Recognition of a strand and helix on FCS1 by a nanobody

An exposed strand beside a helix poses a mixed chemical problem. Its backbone offers hydrogen bonds of fixed geometry, while the nonpolar and charged side chains around it each need a compatible neighbor once water is displaced. Here the site belongs to the trans-feruloyl-CoA synthase FCS1, and the binder is a nanobody. Every structure and change in binding is a computed prediction, not a measurement.

Target sequence: MVTGGIELIFGLHRDSLGTAVLLGMGGVTAELFKDTTTKLLPASAPLSHEEALTMLQSRKTWPLLDGYRGQPRADVDATVSALAALSRMAAQLGERLIEAEINPVFVLRAGESVLAADGVAVIGPL

Starting nanobody: DVQLVESGGGLVQPGGSLRLSCAASGFTDDDYVLGWFRQAPGKEREFIGAIVVPINLRFYAVSEWGRFTISRDNSKNTLYLQMNSLRPEDTAVYYCAASFGPYAVDAEEYDYWGQGTLVTVSS

Backbone model:
Amino acid sequence: MVTGGIELIFGLHRDSLGTAVLLGMGGVTAELFKDTTTKLLPASAPLSHEEALTMLQSRKTWPLLDGYRGQPRADVDATVSALAALSRMAAQLGERLIEAEINPVFVLRAGESVLAADGVAVIGPL
Amino acid sequence: DVQLVESGGGLVQPGGSLRLSCAASGFTDDDYVLGWFRQAPGKEREFIGAIVVPINLRFYAVSEWGRFTISRDNSKNTLYLQMNSLRPEDTAVYYCAASFGPYAVDAEEYDYWGQGTLVTVSS
């Protein structure tokens, strides 16, 4: 297991407006930059690949994933795919999903994928 | 074929704790869901929680959130249910179950079931 990857937080939260997908920076960076965003899923539809990529690219810390200061580029494709898959889970579970969080998601180098260290979802009654 | 064997049930006092185990074997696929359900007398099976293998995403019913914890030992493919702050209403037969459908949270989505282990919470 590579322990030096970039840490992100993926989240899902259901409220009166619907289901929202949260994307944030994890670890020490999260404390310093407060770099998070939330996107409400219209009609509970999952994110497209392009929508998930846009969420990721809009992060203040996006350059860390994109090879900042000569660092190897992170596995952006795997990260986008994982975020989109999380949104598909939300669409499938619908009203039963109350919240979910995956913290941290370790983003490895390009081609090396992502690792989810801890993931929890809370399911309500229908 | 898939086999699921529960153990660890017994008599426990209200407020007590108990850990259930489920030895799981016979999986030919790498992706599946292992879940815990319970059934009190005269009631339908109730979802407690599940874990998605191999990514270890855990699902919990909100009613039990905070009291029950699910974990898995990958090397032994053993599913655990740690139950804390037990109440008389938790008295039931507890079942381990498996599904090849993603994100299975309803009993109808589970294809394989253990024989169950009885938990009795009584003073």

Numbering runs sequentially along each chain, without an antibody scheme. In the starting model, binder R58, Y60 and V62 pair backbone to backbone with target G119, A121 and I123, while CDR3 lies by the helix carrying target M89, Q92 and L93. Each step alters the template, meaning the best design so far.

The first step is L57->A, at a CDR2 leucine that rests against target M89, G119 and V120. Predicted affinity turns out lower, and the template stands. The variant has no reliable placement, but alanine probably falls short of the surface that leucine covers.

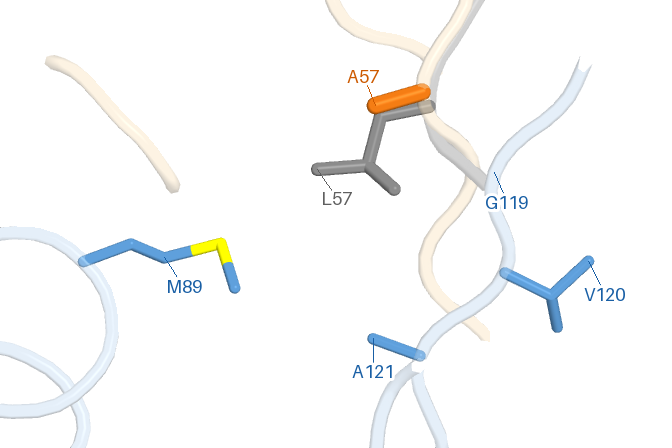
L57->A near target M89, G119, V120 and A121, with the old side chain gray, the new one orange and the target residues blue. Only one of the repeated predictions is pictured each time, with dashes for its possible hydrogen bonds; the text goes by what most predictions agree on, which may be fewer bonds.

Step two, L57->V, replaces the same leucine between the target's helix and strand. According to the prediction, this variant binds worse than the template. Its contacts are uncertain. Valine is nonpolar but shorter than leucine, which suggests that reach matters here.

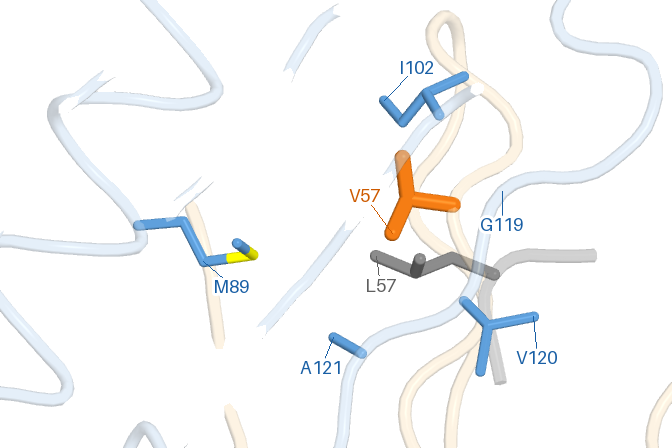
L57->V with target M89, I102, G119, V120 and A121.

Step three combines L57->I + F59->Y + D106->L. Besides the leucine, it alters binder F59, which sits among target M89, L93, A121 and I123, and binder D106, which forms a salt bridge with target R96. The variant is expected to bind worse and is set aside. No dependable arrangement emerges, and the cost cannot be divided among the new branching, the added hydroxyl and the lost charge.

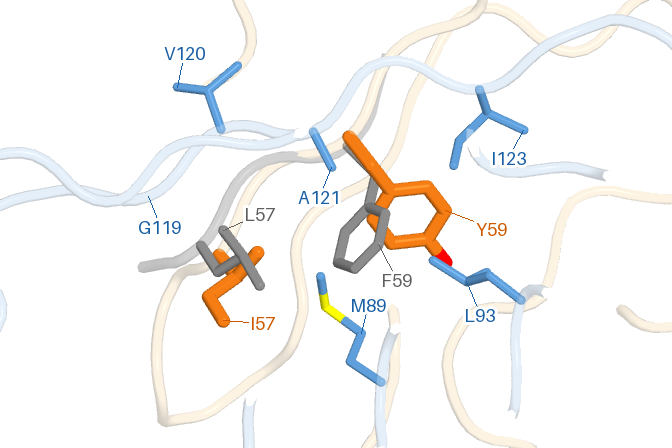
L57->I and F59->Y with target M89, L93, G119, V120, A121 and I123.

Step four is P102->L in CDR3, where the proline's backbone makes a hydrogen bond to target Q92. Under this substitution, computed affinity hardly moves, and the template keeps proline. Leucine only grazes target Q92, so the original bond seems to contribute little.

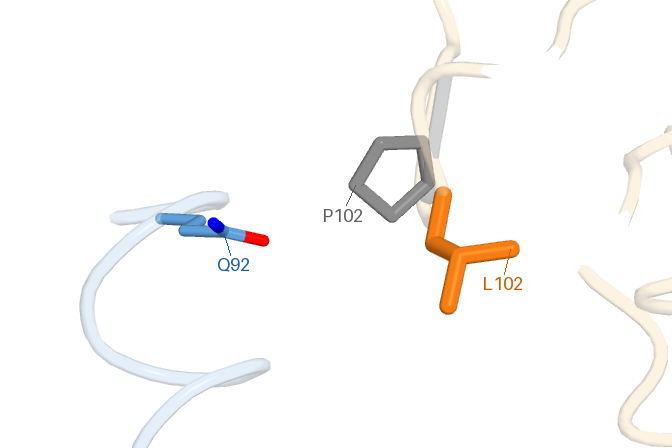
P102->L beside target Q92.

Step five is R58->D + V105->R + D106->W. Binder R58 and D106 form salt bridges with target D118 and R96 respectively, and binder V105 touches target L93 and I123. Modelled affinity turns out lower, and the template stays. The geometry is unresolved, but the substitutions remove both ion pairs and may set like charges near each other.

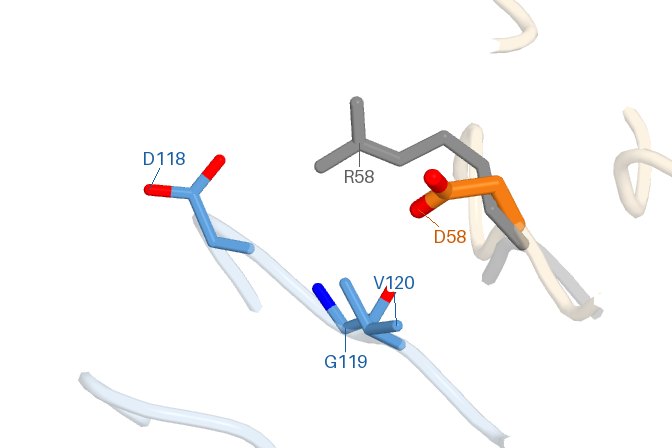
R58->D, laid onto the earlier design's pose, with target D118, G119 and V120.

Step six, V105->P, changes only the CDR3 valine lying against target L93 and I123. The prediction has this variant binding worse than the template. It cannot be placed with confidence, though proline's ring and missing amide hydrogen could plausibly distort the loop.

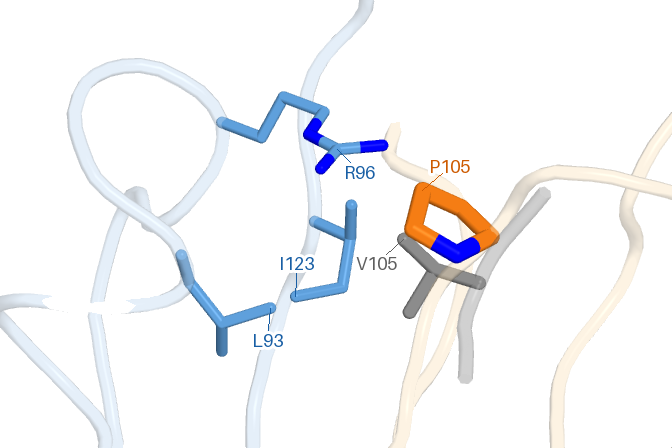
V105->P, laid onto the earlier design's pose, with target L93, R96 and I123.

Step seven is I55->F, at a CDR2 residue that just brushes target A116. The variant is predicted to bind better and becomes the template. Phenylalanine finds no consistent partner on the target, so direct contacts do not explain the gain.

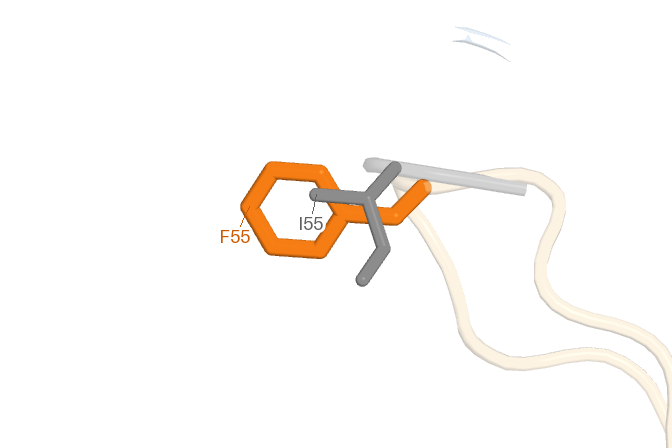
I55->F, with no target residue near enough to be drawn.

Step eight is V105->T, at a valine that in the new template contacts target I123. Under this substitution, predicted affinity moves sharply downward, and valine stays. The new contacts are unclear. Because threonine has nearly the shape of valine, the likely cost is a hydroxyl that sheds water only to face a nonpolar surface.

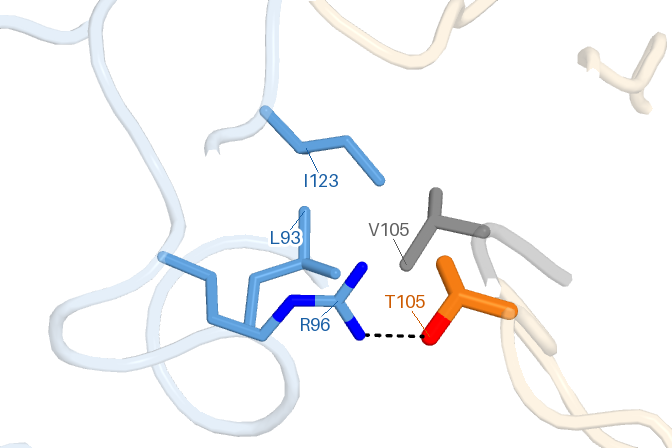
V105->T with target L93, R96 and I123.

Step nine, D106->K, reverses the charge of the CDR3 residue paired with target R96. Computed affinity turns out lower, so aspartate is retained. Although the model settles on no clear complex, lysine would be expected to repel the arginine that aspartate attracts.

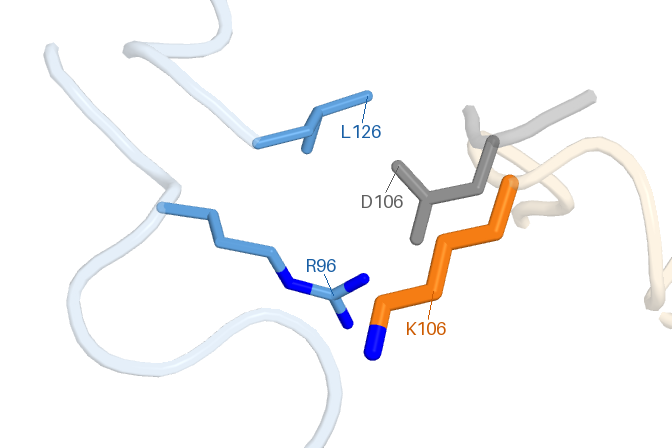
D106->K with target R96 and L126.

Step ten is N56->L + R58->A + D106->Q. Binder N56 shares a backbone hydrogen bond with target G119, and the other two residues supply the salt bridges to target D118 and R96. According to the prediction, this variant binds far worse than the template. Its position is uncertain. Losing both charges may combine with a disturbed strand pairing, but no single substitution can be blamed.

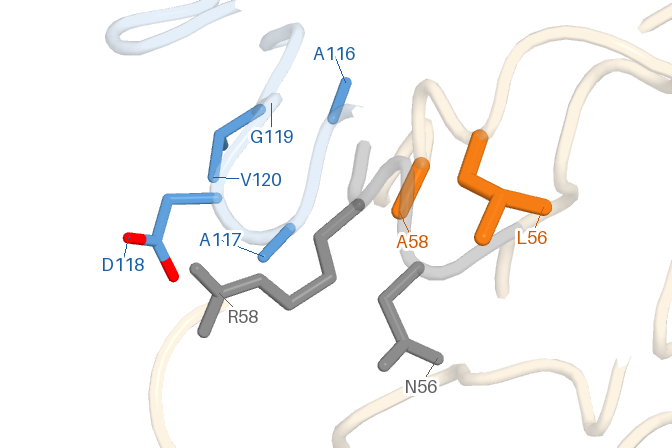
N56->L and R58->A with target A116, A117, D118, G119 and V120.

Step eleven, Y103->F, removes the hydroxyl from a CDR3 ring that leans on target M89. The variant is expected to bind worse, and tyrosine stays. The hydroxyl appears to matter, but with no trustworthy structure for the variant, the contacts do not show why.

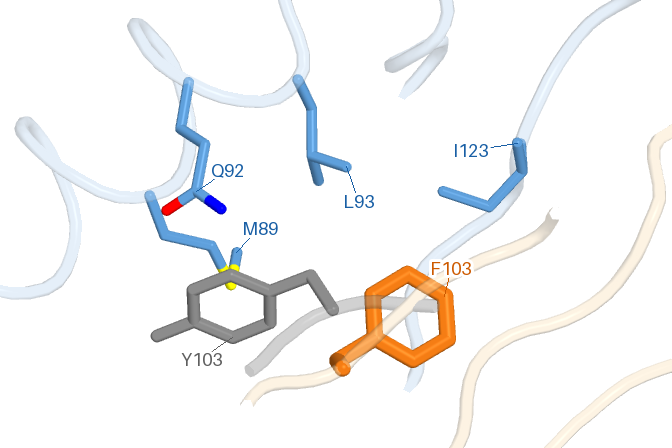
Y103->F with target M89, Q92, L93 and I123.

Step twelve is N56->W + L57->H + F59->V, all in CDR2. In this template the asparagine bonds to the backbone of target G119, the leucine touches target G119 and V120, and the phenylalanine spans helix and strand. Modelled affinity moves steeply downward, and none is kept. The contacts cannot be assigned, but added bulk at 56, polarity at 57 and a smaller side chain at 59 could each contribute.

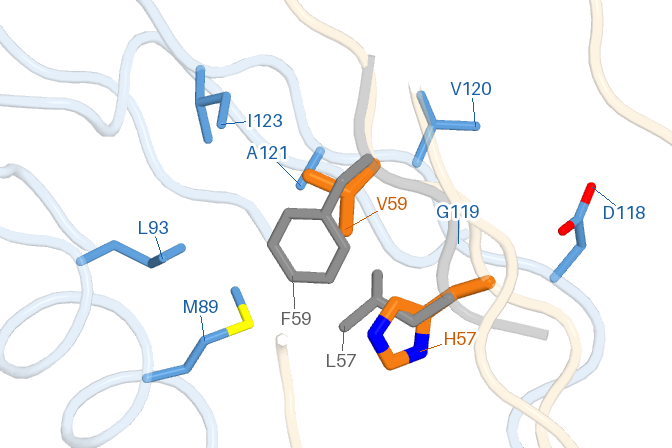
L57->H and F59->V with target M89, L93, D118, G119, V120, A121 and I123.

Step thirteen makes F59->Y alone, at the ring surrounded by target M89, L93, A121 and I123. Predicted affinity turns out lower, leaving the template unchanged. No firm placement results. None of those target side chains can form a good hydrogen bond, so a hydroxyl among them is probably left unsatisfied.

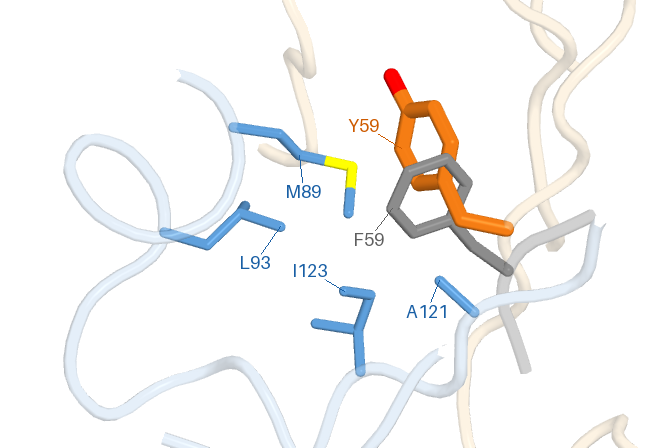
F59->Y with target M89, L93, A121 and I123.

Step fourteen is N56->G + F59->R + Y103->L, replacing the backbone partner of target G119 and two rings that touch target M89. The prediction puts its binding far below the template's. The arrangement is in doubt. A charge in the nonpolar patch is one plausible cause, although a looser backbone and the lost tyrosine cannot be separated from it.

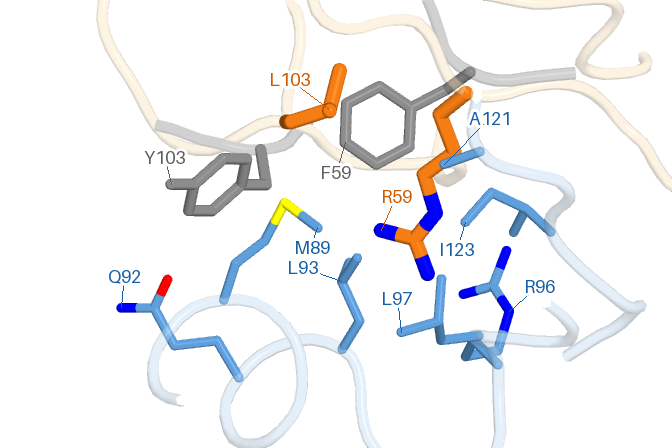
F59->R and Y103->L, laid onto the earlier design's pose, with target residues including M89, Q92, L93, R96 and I123.

Step fifteen is L57->M, at the leucine lying against target G119 and V120. This variant is predicted to bind far better and becomes the template. Methionine keeps those contacts and also reaches target M89 and A121, while binder N56 comes to rest against target D118. A longer, unbranched, flexible side chain seems able to fill the space between helix and strand, which agrees with the losses for alanine and valine.

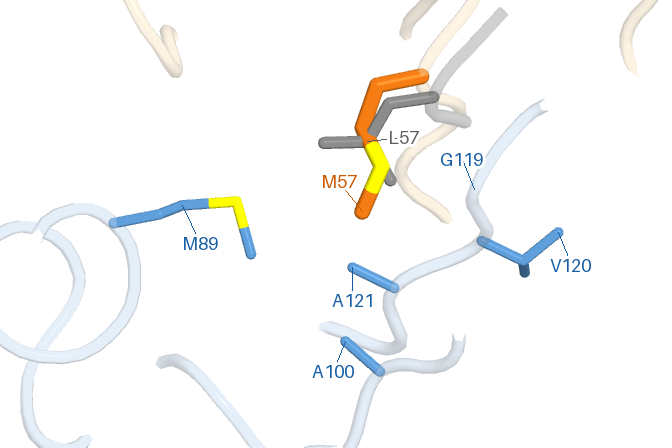
L57->M with target M89, A100, G119, V120 and A121.

Step sixteen is V52->S + P54->A + R58->K in CDR2. Binder V52 and P54 have no lasting contact with the target. In this template binder R58 makes backbone hydrogen bonds to target G119 and A121, without its earlier salt bridge. Under these substitutions, computed affinity moves upward, and all three are kept. Lysine preserves the backbone bonds, and the serine and alanine have no regular target partner. Binder N56 regains its backbone bond to target G119, while binder M57 loses touch with target A121. The loop may settle more favorably along the strand, but no one substitution can take the credit.

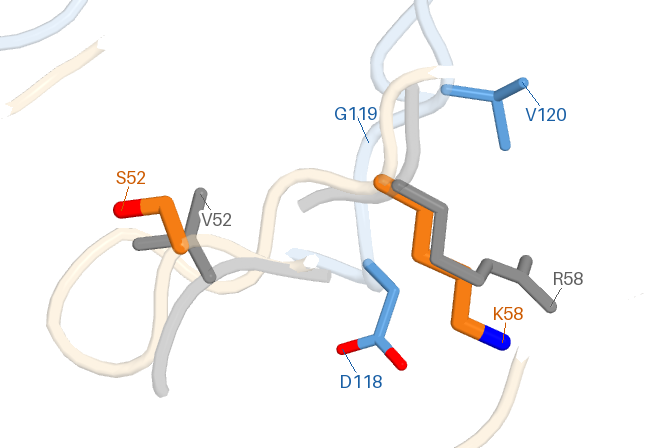
V52->S and R58->K with target D118, G119 and V120.

The best design overall carries V52->S + P54->A + I55->F + L57->M + R58->K. It is predicted to bind far better than the starting nanobody, and its interface is modelled with moderate confidence.

Final sequence: DVQLVESGGGLVQPGGSLRLSCAASGFTDDDYVLGWFRQAPGKEREFIGAISVAFNMKFYAVSEWGRFTISRDNSKNTLYLQMNSLRPEDTAVYYCAASFGPYAVDAEEYDYWGQGTLVTVSS

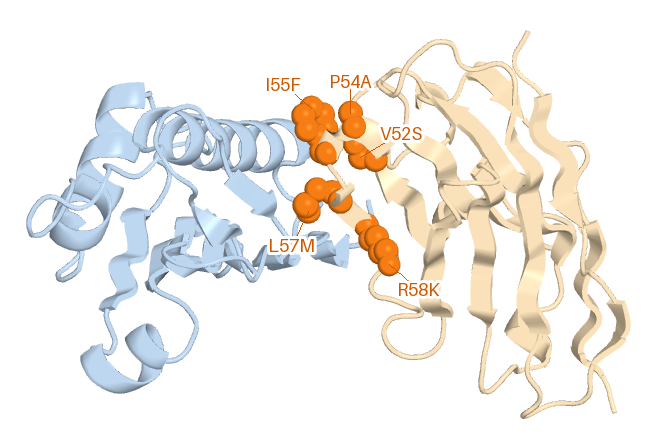
The whole final complex, with the target pale blue, the binder pale orange and the side chains that differ from the start as orange spheres.

The predictions favor a binder that pairs with the target's strand and covers the nonpolar surface beside it. Binder positions 56, 58, 60 and 62 supply backbone bonds to target G119, A121 and I123, with lysine acceptable at 58. Framework residues F47, Y60, V62 and W65 add nonpolar contact, though no step tests them. The preferred binder side chains are a long, flexible methionine at 57, reaching target M89 and I102, phenylalanine at 59, tyrosine at 103 against the helix, valine at 105 and aspartate at 106 opposite target R96. Phenylalanine at 55 also helps, for reasons the contacts leave open. The predictions disfavor shortening position 57, adding a hydroxyl at 59 or 105, removing the one at 103, placing proline at 105 and putting a positive charge at 106.